A binder for the HPt domain-containing protein from Thiothrix faces a mixed chemical problem. The helical site sets aromatic and aliphatic side chains, which favor burial, beside charged and hydroxyl groups, which need polar partners or water. Everything said here about binding, structures and outcomes alike, is computed rather than measured.

Target sequence: MSQITASLDTLVARFGVEETIQLLEYSQPFVRQWEQQLRDALLSGDWESAAHCAHKAISSVRLYGSPRLEALLYQVRDGDNITVIQHDLFEEFTTVNNMIAAWVAEHKDAA

Starting nanobody sequence: QVQLQESGGGLVQPGGSLRLSCAASGTRARLLLVGWYRQAPGKERELVASIRASGSTEYAESVEGRFTISRDNVKNTLYLQMNSLKPEDTAMYYCRDMLIDSWGQGTQVTVSS

Structure prediction before any mutation:
């Protein structure tokens, strides 16, 4: 069981399955938008914008329970090891986004 | 991005009432898990009331029975009806989309003693 699955179970315990689906479908486009803005800022060396985008994403990532993604985003926010962690950062974004999308699809079909 | 704009604050006597509004705008703006926070000078920002997609509400103990949160999904507007106001309710009031961590600029409520 992944850490994301455990976090999604916590959301379901608090809000129920149907409401959790609504919350995830609402928030995912914003997370993807922040991911893209973060990628663009890092490519251009705009560290201030990158830190801002990371800060915004952290709040949502805490809700979805990816401790690894959260830790990587803190490093971007704080300006630590940015060049070294970029590949791992965006690989983890991909993992999180894919698992949430799969969870939503699975639970909409079961409903 | 979602933009949130509060209004309706002001100066009111103890025992009075105010109705705060928070208009949400922007692409994909929705009010699914939203709330009102307040921050008195020198204090940390605290949750006052929240409302979820189901319509279920939560209130801080200090305001329960006096404040009512509500939402108009057609106008994309969140409201806070504040009755029986006390000097300790004096604060800057903020609305927040709690899912994407978007905040308004705030509206000042001052309850004169």
């Amino acid at each position: 069981m992944s850490q994301i699955t455990a976090s999604l179970d916590t959301l379901v315990a608090r809000f129920g399955v149907e409401e959790t689906i609504q919350l995830l479908e609402y928030s995912q486009p914003f997370v993807r938008q922040w991911e893209q803005q973060l990628r663009d800022a890092l490519l251009s060396g705009d560290w201030e914008s990158a830190a801002h985008c990371a800060h915004k994403a952290i709040s949502s990532v805490r809700l979805y329970g990816s401790p690894r993604l959260e830790a990587l985003l803190y490093q971007v926010r704080d300006g630590d090891n940015i060049t070294v962690i970029q590949h791992d950062l965006f690989e983890e974004f991909t993992t999180v986004n894919n698992m949430i999308a799969a969870w939503v699809a699975e639970h909409k079909d079961a409903a | 991005q979602v933009q949130l704009q509060e209004s309706g604050g002001g100066l009111v006597q103890p025992g009075g009432s105010l109705r705060l509004s928070c208009a949400a705008s922007g692409t994909r703006a929705r009010l699914l898990l939203v709330g009102w926070y307040r921050q008195a000078p020198g204090k940390e920002r605290e949750l006052v009331a929240s409302i979820r997609a189901s319509g279920s509400t939560e209130y801080a103990e200090s305001v329960e029975g006096r404040f009512t949160i509500s939402r108009d999904n057609v106008k994309n507007t969140l409201y806070l009806q504040m009755n029986s106001l006390k000097p300790e309710d004096t604060a800057m009031y903020y609305c927040r989309d709690m899912l994407i961590d978007s905040w308004g600029q705030g509206t000042q409520v001052t309850v004169s003693s």

Numbering runs sequentially along each chain, without an antibody scheme. The nanobody's CDR1 lies against target L23, Y26, P29 and F30, while CDR2 meets target F15 and E19. CDR3 spans target Y26, F30 and W34 and hydrogen bonds to target K56, S59 and S60. Each step makes substitutions in the nanobody and is compared with the baseline, the best design so far.

Problem: What does S54→R do in CDR2?

Solution: It comes out level in the prediction. Serine only grazes target E19, whereas the longer, positive arginine packs against it, and binder L99 gains a backbone hydrogen bond to target Y64. The added contacts bring no clear benefit, so the starting design remains the baseline.

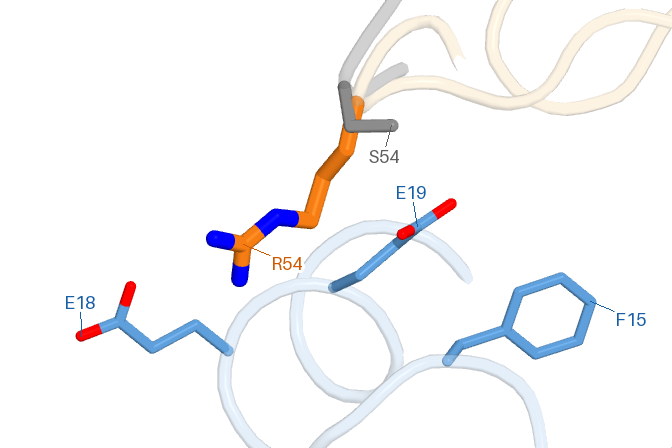
S54→R near target F15, E18 and E19, with the old side chain gray, the new one orange and target residues blue. Each close-up shows one of several predicted models, with close polar atoms joined by dashes; only those that persist from model to model count as bonds in the text.

Problem: How does R28→K fare in CDR1?

Solution: The prediction is essentially unchanged. Arginine rests on target P29 and F30, while lysine only brushes these and Y26. That close packing seems dispensable, at least when a long, positive side chain remains.

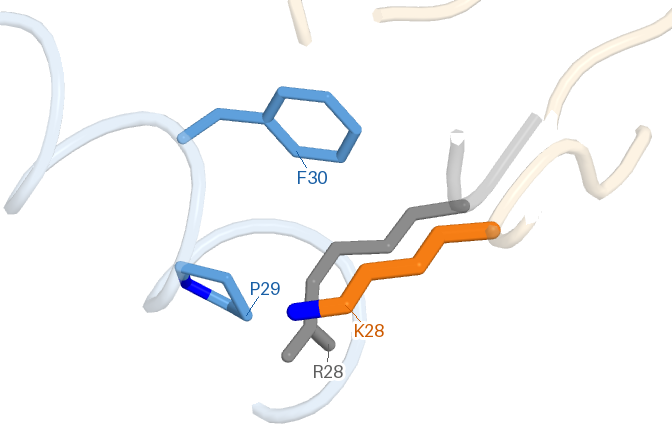
R28→K beside target P29 and F30.

Problem: What follows from R28→G with A29→P in CDR1?

Solution: The pair comes out far behind, with no reliable predicted pose. Glycine removes the side chain lying on target P29 and F30, and proline constrains the backbone where alanine skims target Y26. Either could reshape the loop.

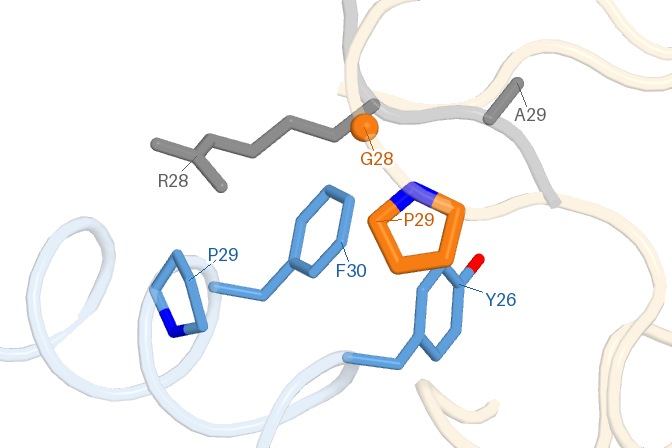
R28→G and A29→P overlaid on the baseline pose, near target Y26, P29 and F30.

Problem: What about T27→P in CDR1 with I100→L in CDR3?

Solution: This variant falls far behind in the prediction and cannot be placed with confidence. Binder T27 hardly reaches target F30, but I100 packs against both F30 and W34. Leucine's different branching may fit these rings poorly, or proline may distort CDR1.

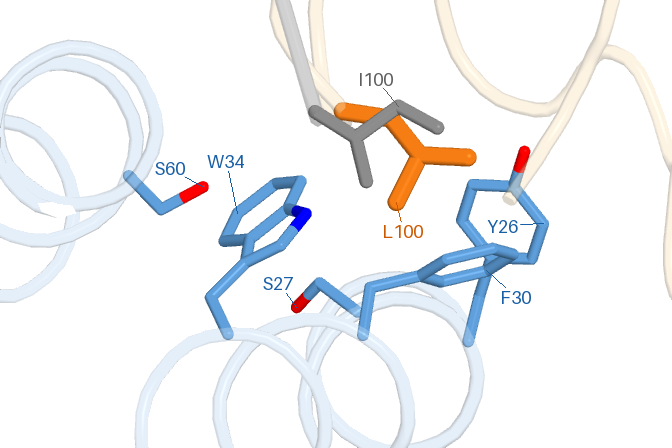
I100→L overlaid on the baseline pose, near target Y26, F30 and W34.

Problem: What is the effect of T27→I?

Solution: It ties with the baseline in the prediction. Both side chains make only glancing contact with target F30, so the extra hydrophobic surface probably has little to bury against.

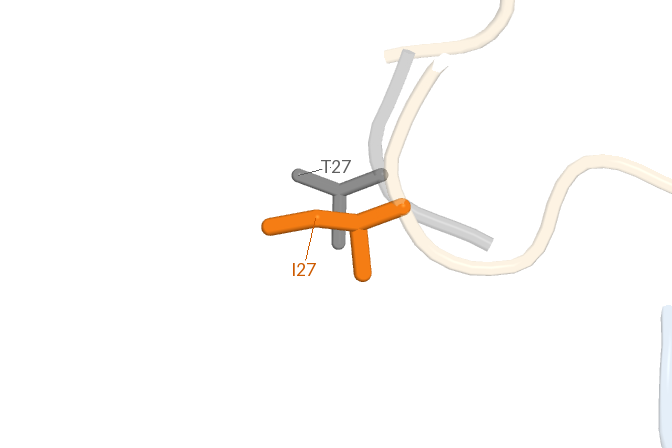
T27→I, with no target residue close enough to be drawn.

Problem: How does R28→K combine with D97→K in CDR3?

Solution: The combination lands far behind, without a trustworthy predicted pose. Since R28→K alone is neutral, suspicion falls on position 97. Aspartate there packs on target Y26 and hydrogen bonds to it, and a longer lysine of opposite charge is unlikely to reproduce that arrangement.

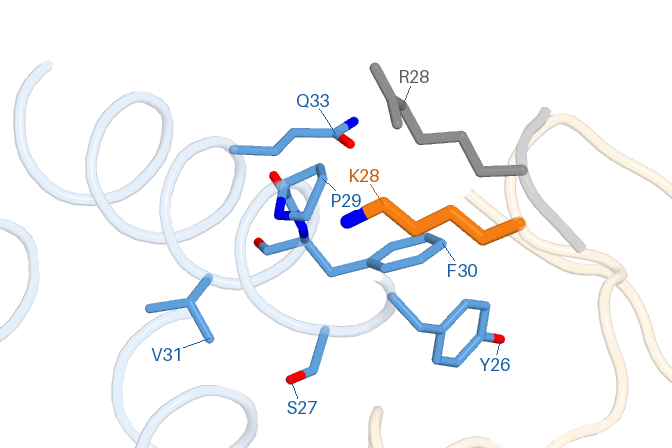
R28→K overlaid on the baseline pose, near target Y26, P29, F30 and Q33.

Problem: What happens with S54→Q and, in CDR3, D101→K?

Solution: The prediction puts them far behind and settles on no dependable pose. Binder S54 scarcely meets target E19, whereas D101 hydrogen bonds to target S59 and makes a backbone hydrogen bond with K56. Reversing the charge near that lysine is a plausible cause, though neither substitution is tested alone.

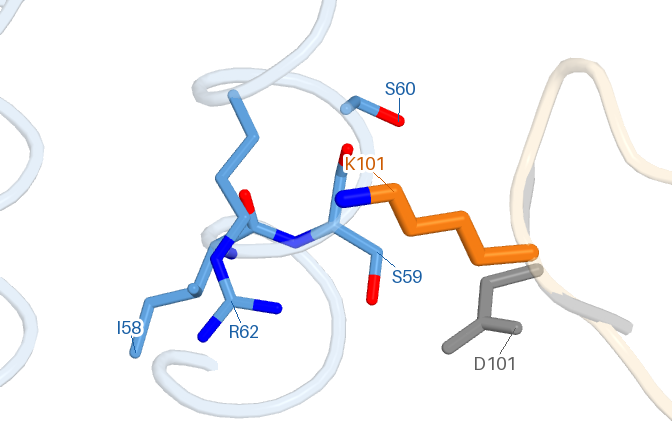
D101→K overlaid on the baseline pose, near target S59, S60 and R62.

Problem: How do S54→N and D101→E fare together?

Solution: They come out far behind in the prediction, with an uncertain pose. Glutamate keeps the charge but adds a carbon, which may spoil the geometry at target K56 and S59. The asparagine near target E19 could also contribute.

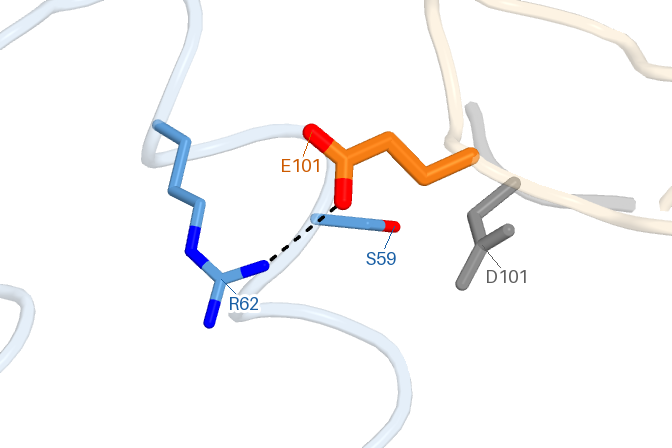
D101→E beside target S59 and R62.

Problem: What do L32→F in CDR1 and L99→V in CDR3 do?

Solution: Together they finish about even in the prediction. Binder L32 packs on target L23 and Y26, while phenylalanine shifts to E19, Q22 and L23. Valine keeps L99's packing on target L23 and Y26 and its backbone hydrogen bond to S60, and adds S27. Gains and losses may cancel, and the pair is not kept.

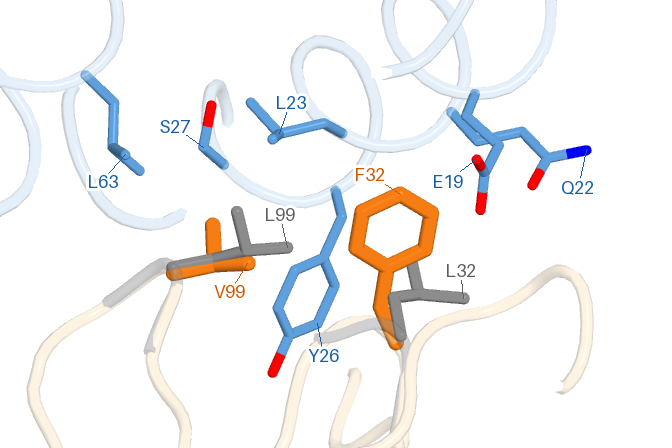
L32→F and L99→V among target E19, Q22, L23, Y26 and S27.

Problem: What comes of S54→G?

Solution: It comes out behind in the prediction. Serine and glycine both sit just within reach of target E19, so the contacts do not explain the drop. A more flexible CDR2 is one possibility.

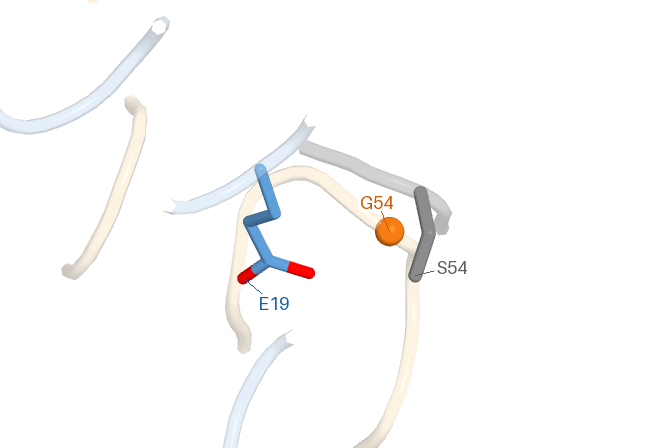
S54→G beside target E19.

Problem: How does the site take R28→F with I100→F?

Solution: The variant trails far behind, and its predicted placement is unreliable. Both original residues pack on target F30, with R28 also on P29 and I100 on W34. Two rigid rings may crowd this aromatic patch, but this step cannot separate their effects.

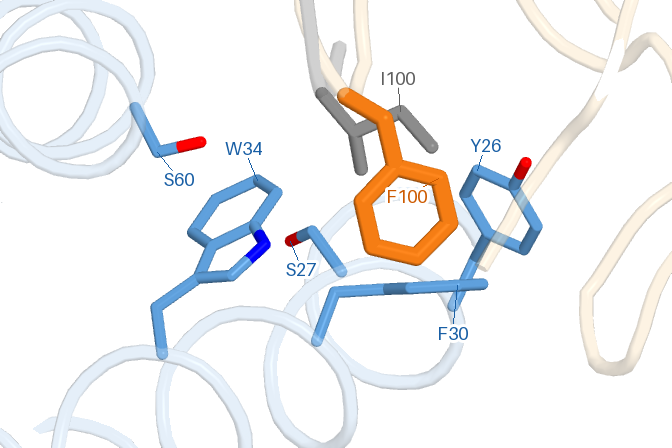
I100→F overlaid on the baseline pose, near target Y26, F30 and W34.

Problem: What results from A29→Y with D101→Y?

Solution: The prediction leaves this pair far behind, with no convincing pose. Binder A29 has only a slight contact with target Y26 to lose. Tyrosine at 101 replaces a compact acid next to target K56 and S59, making it the likelier, though unproven, cause.

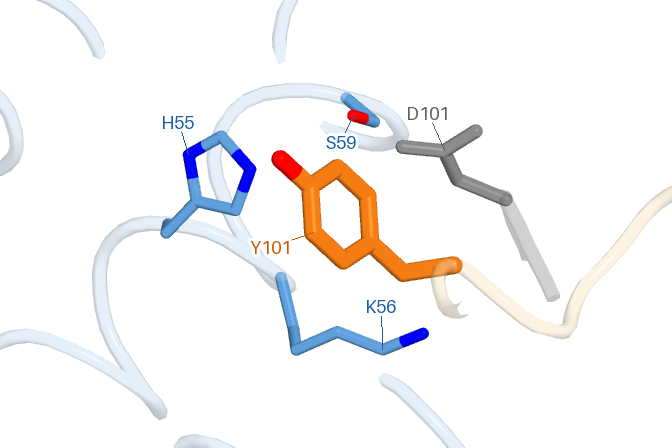
D101→Y overlaid on the baseline pose, near target H55, K56 and S59.

Problem: What does L99→V do alone?

Solution: It comes out ahead in the prediction and becomes the baseline. Valine keeps the packing on target Y26 but loses leucine's contact with L23 and the backbone hydrogen bond to S60. Fewer contacts do not explain a gain, though a shorter, β-branched side chain may steady CDR3. The result also suggests that L32→F offsets this benefit in the earlier pair.

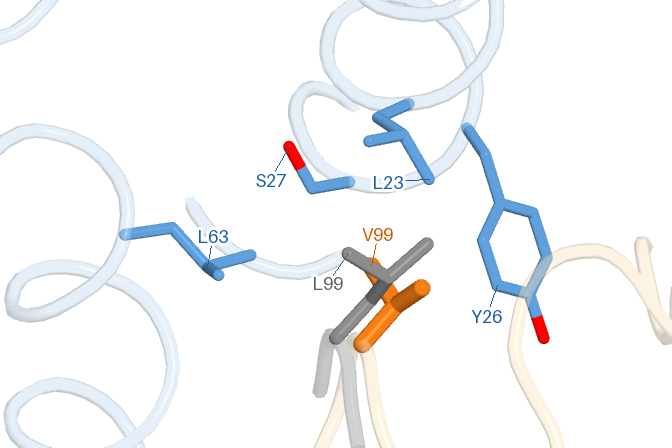
L99→V near target L23, Y26, S27 and L63.

Problem: How does L32→I fare on this baseline?

Solution: It drops far behind in the prediction, and the pose becomes uncertain. Binder L32 now packs on target Q22, L23 and Y26. Isoleucine is the same size but branches closer to the backbone. Since the larger phenylalanine is tolerated alongside V99, that branching may be the trouble.

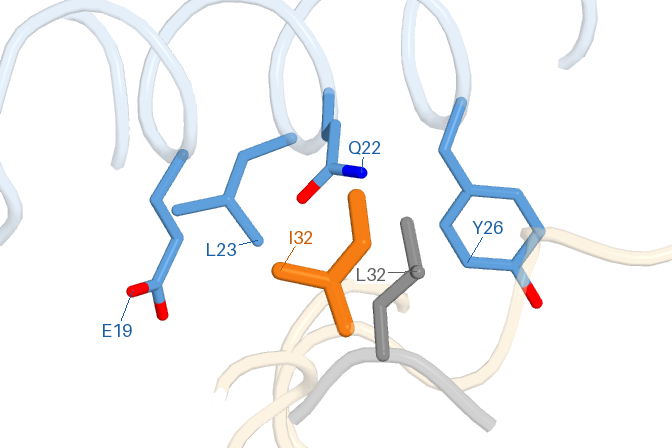
L32→I overlaid on the baseline pose, near target Q22, L23 and Y26.

Problem: What does A29→F change?

Solution: The prediction holds level, and the substitution is not kept. Like alanine, the ring only skims target Y26, although binder R28 gains a hydrogen bond to target Q33. Room for a ring here adds to the suspicion of D101→Y in the earlier tyrosine pair.

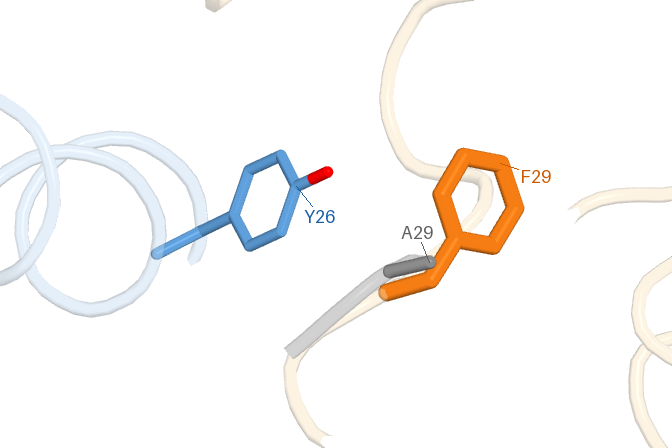
A29→F beside target Y26.

Problem: What follows from L32→R with L33→P in CDR1?

Solution: These come out far behind, lacking a credible predicted pose. Arginine brings a charge where leucine packs on target Q22, L23 and Y26. Binder L33 is only marginally in touch with target F15 and L23, but proline there could disturb the backbone. Either may be responsible.

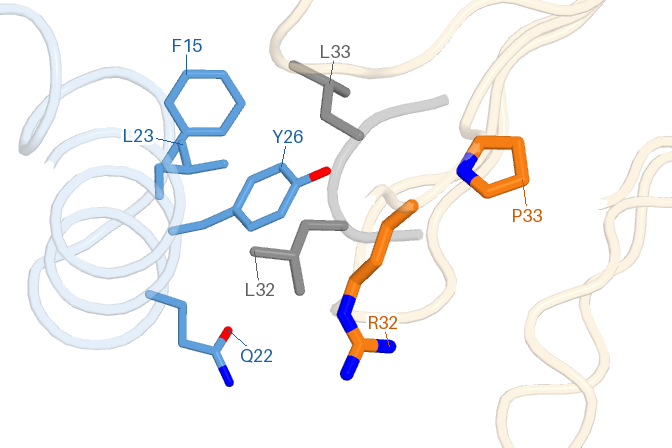
L32→R and L33→P overlaid on the baseline pose, near target F15, Q22, L23 and Y26.

Problem: What do R52→G and S54→D do in CDR2?

Solution: The pair moves ahead in the prediction and joins V99 in the baseline. Binder R52 packs on target F15 and E19 and forms a salt bridge with E19, whereas glycine merely grazes F15. Aspartate at 54 trades serine's faint contact with E19 for packing on F15.

Elsewhere, binder A53 gains packing on target L23, binder R96 hydrogen bonds to target S59 as D101 lets go of it, and binder V99 forms a backbone-to-backbone hydrogen bond with target S60. Removing the bulky arginine may let the nanobody settle differently, but neither substitution can be credited alone.

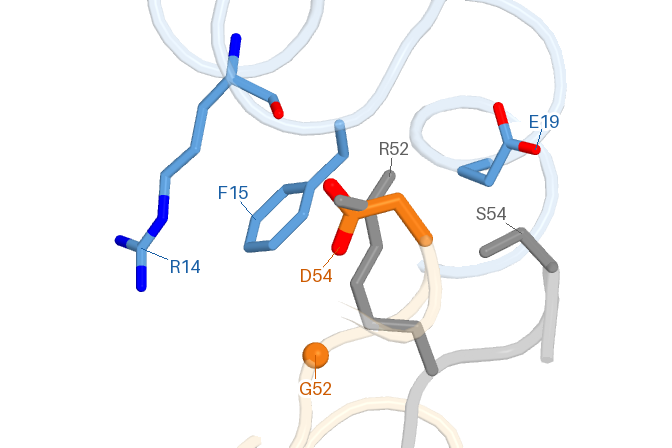
R52→G and S54→D near target R14, F15 and E19.

Problem: What does I100→F do by itself?

Solution: It ends up far behind in the prediction, with no secure pose. Isoleucine now packs among target Y26, F30 and W34. As this substitution stands alone, it suggests that the space between those rings suits a compact aliphatic side chain better than another ring.

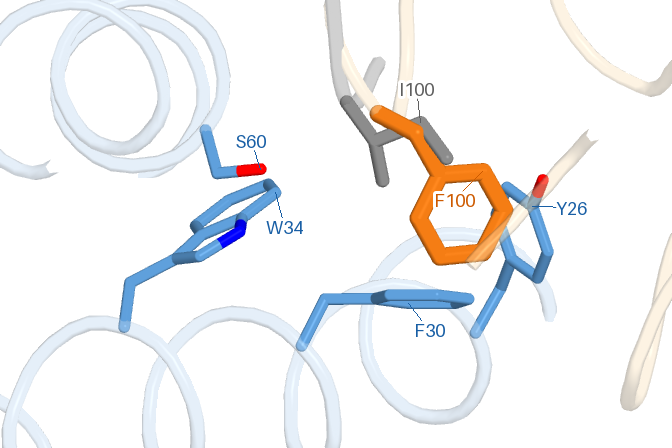
I100→F overlaid on the baseline pose, near target Y26, F30 and W34.

Problem: How do D54→Y and I100→N fare?

Solution: They come out far behind, and the predicted pose is doubtful. Asparagine puts a polar amide where isoleucine meets target Y26, F30 and W34, a likely penalty. Tyrosine also adds bulk where aspartate packs on target F15, so the cause may be shared.

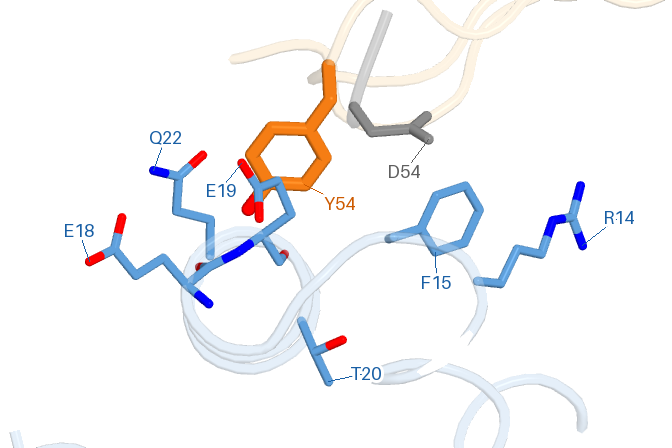
D54→Y overlaid on the baseline pose, near target R14, F15 and E19.

The best design carries R52→G, S54→D and L99→V. It comes out far ahead of the start in the prediction, and its modelled interface is moderately confident.

Final nanobody sequence: QVQLQESGGGLVQPGGSLRLSCAASGTRARLLLVGWYRQAPGKERELVASIGADGSTEYAESVEGRFTISRDNVKNTLYLQMNSLKPEDTAMYYCRDMVIDSWGQGTQVTVSS

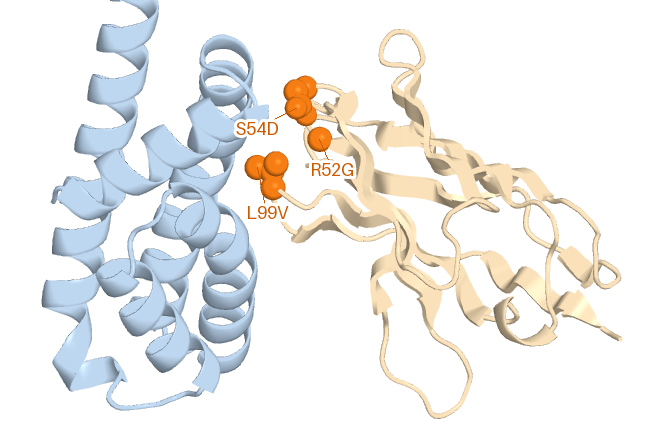
The whole final complex, with the target pale blue, the binder pale orange and the side chains that differ from the start as orange spheres.

The predictions favor a binder built around target Y26, with binder R30 and D97 hydrogen bonding to it and L32, V99 and I100 packing against it. They prefer leucine over isoleucine at 32, valine over leucine at 99, and isoleucine at 100 against target F30 and W34. On the polar side, they favor keeping the short acid at binder 101 by target H55 and K56, with binder R96 reaching target S59. Near target F15, binder G52 and D54 are favored as a pair, even at the cost of a salt bridge.

Extra hydrophobic bulk at binder 27 or 29 brings no predicted gain. The substitutions to avoid are isoleucine at 32, phenylalanine at 100, glycine at 54 and probably lysine at 97. Prolines in CDR1 and replacements for D101 also look unfavorable, though they are tested only alongside other substitutions.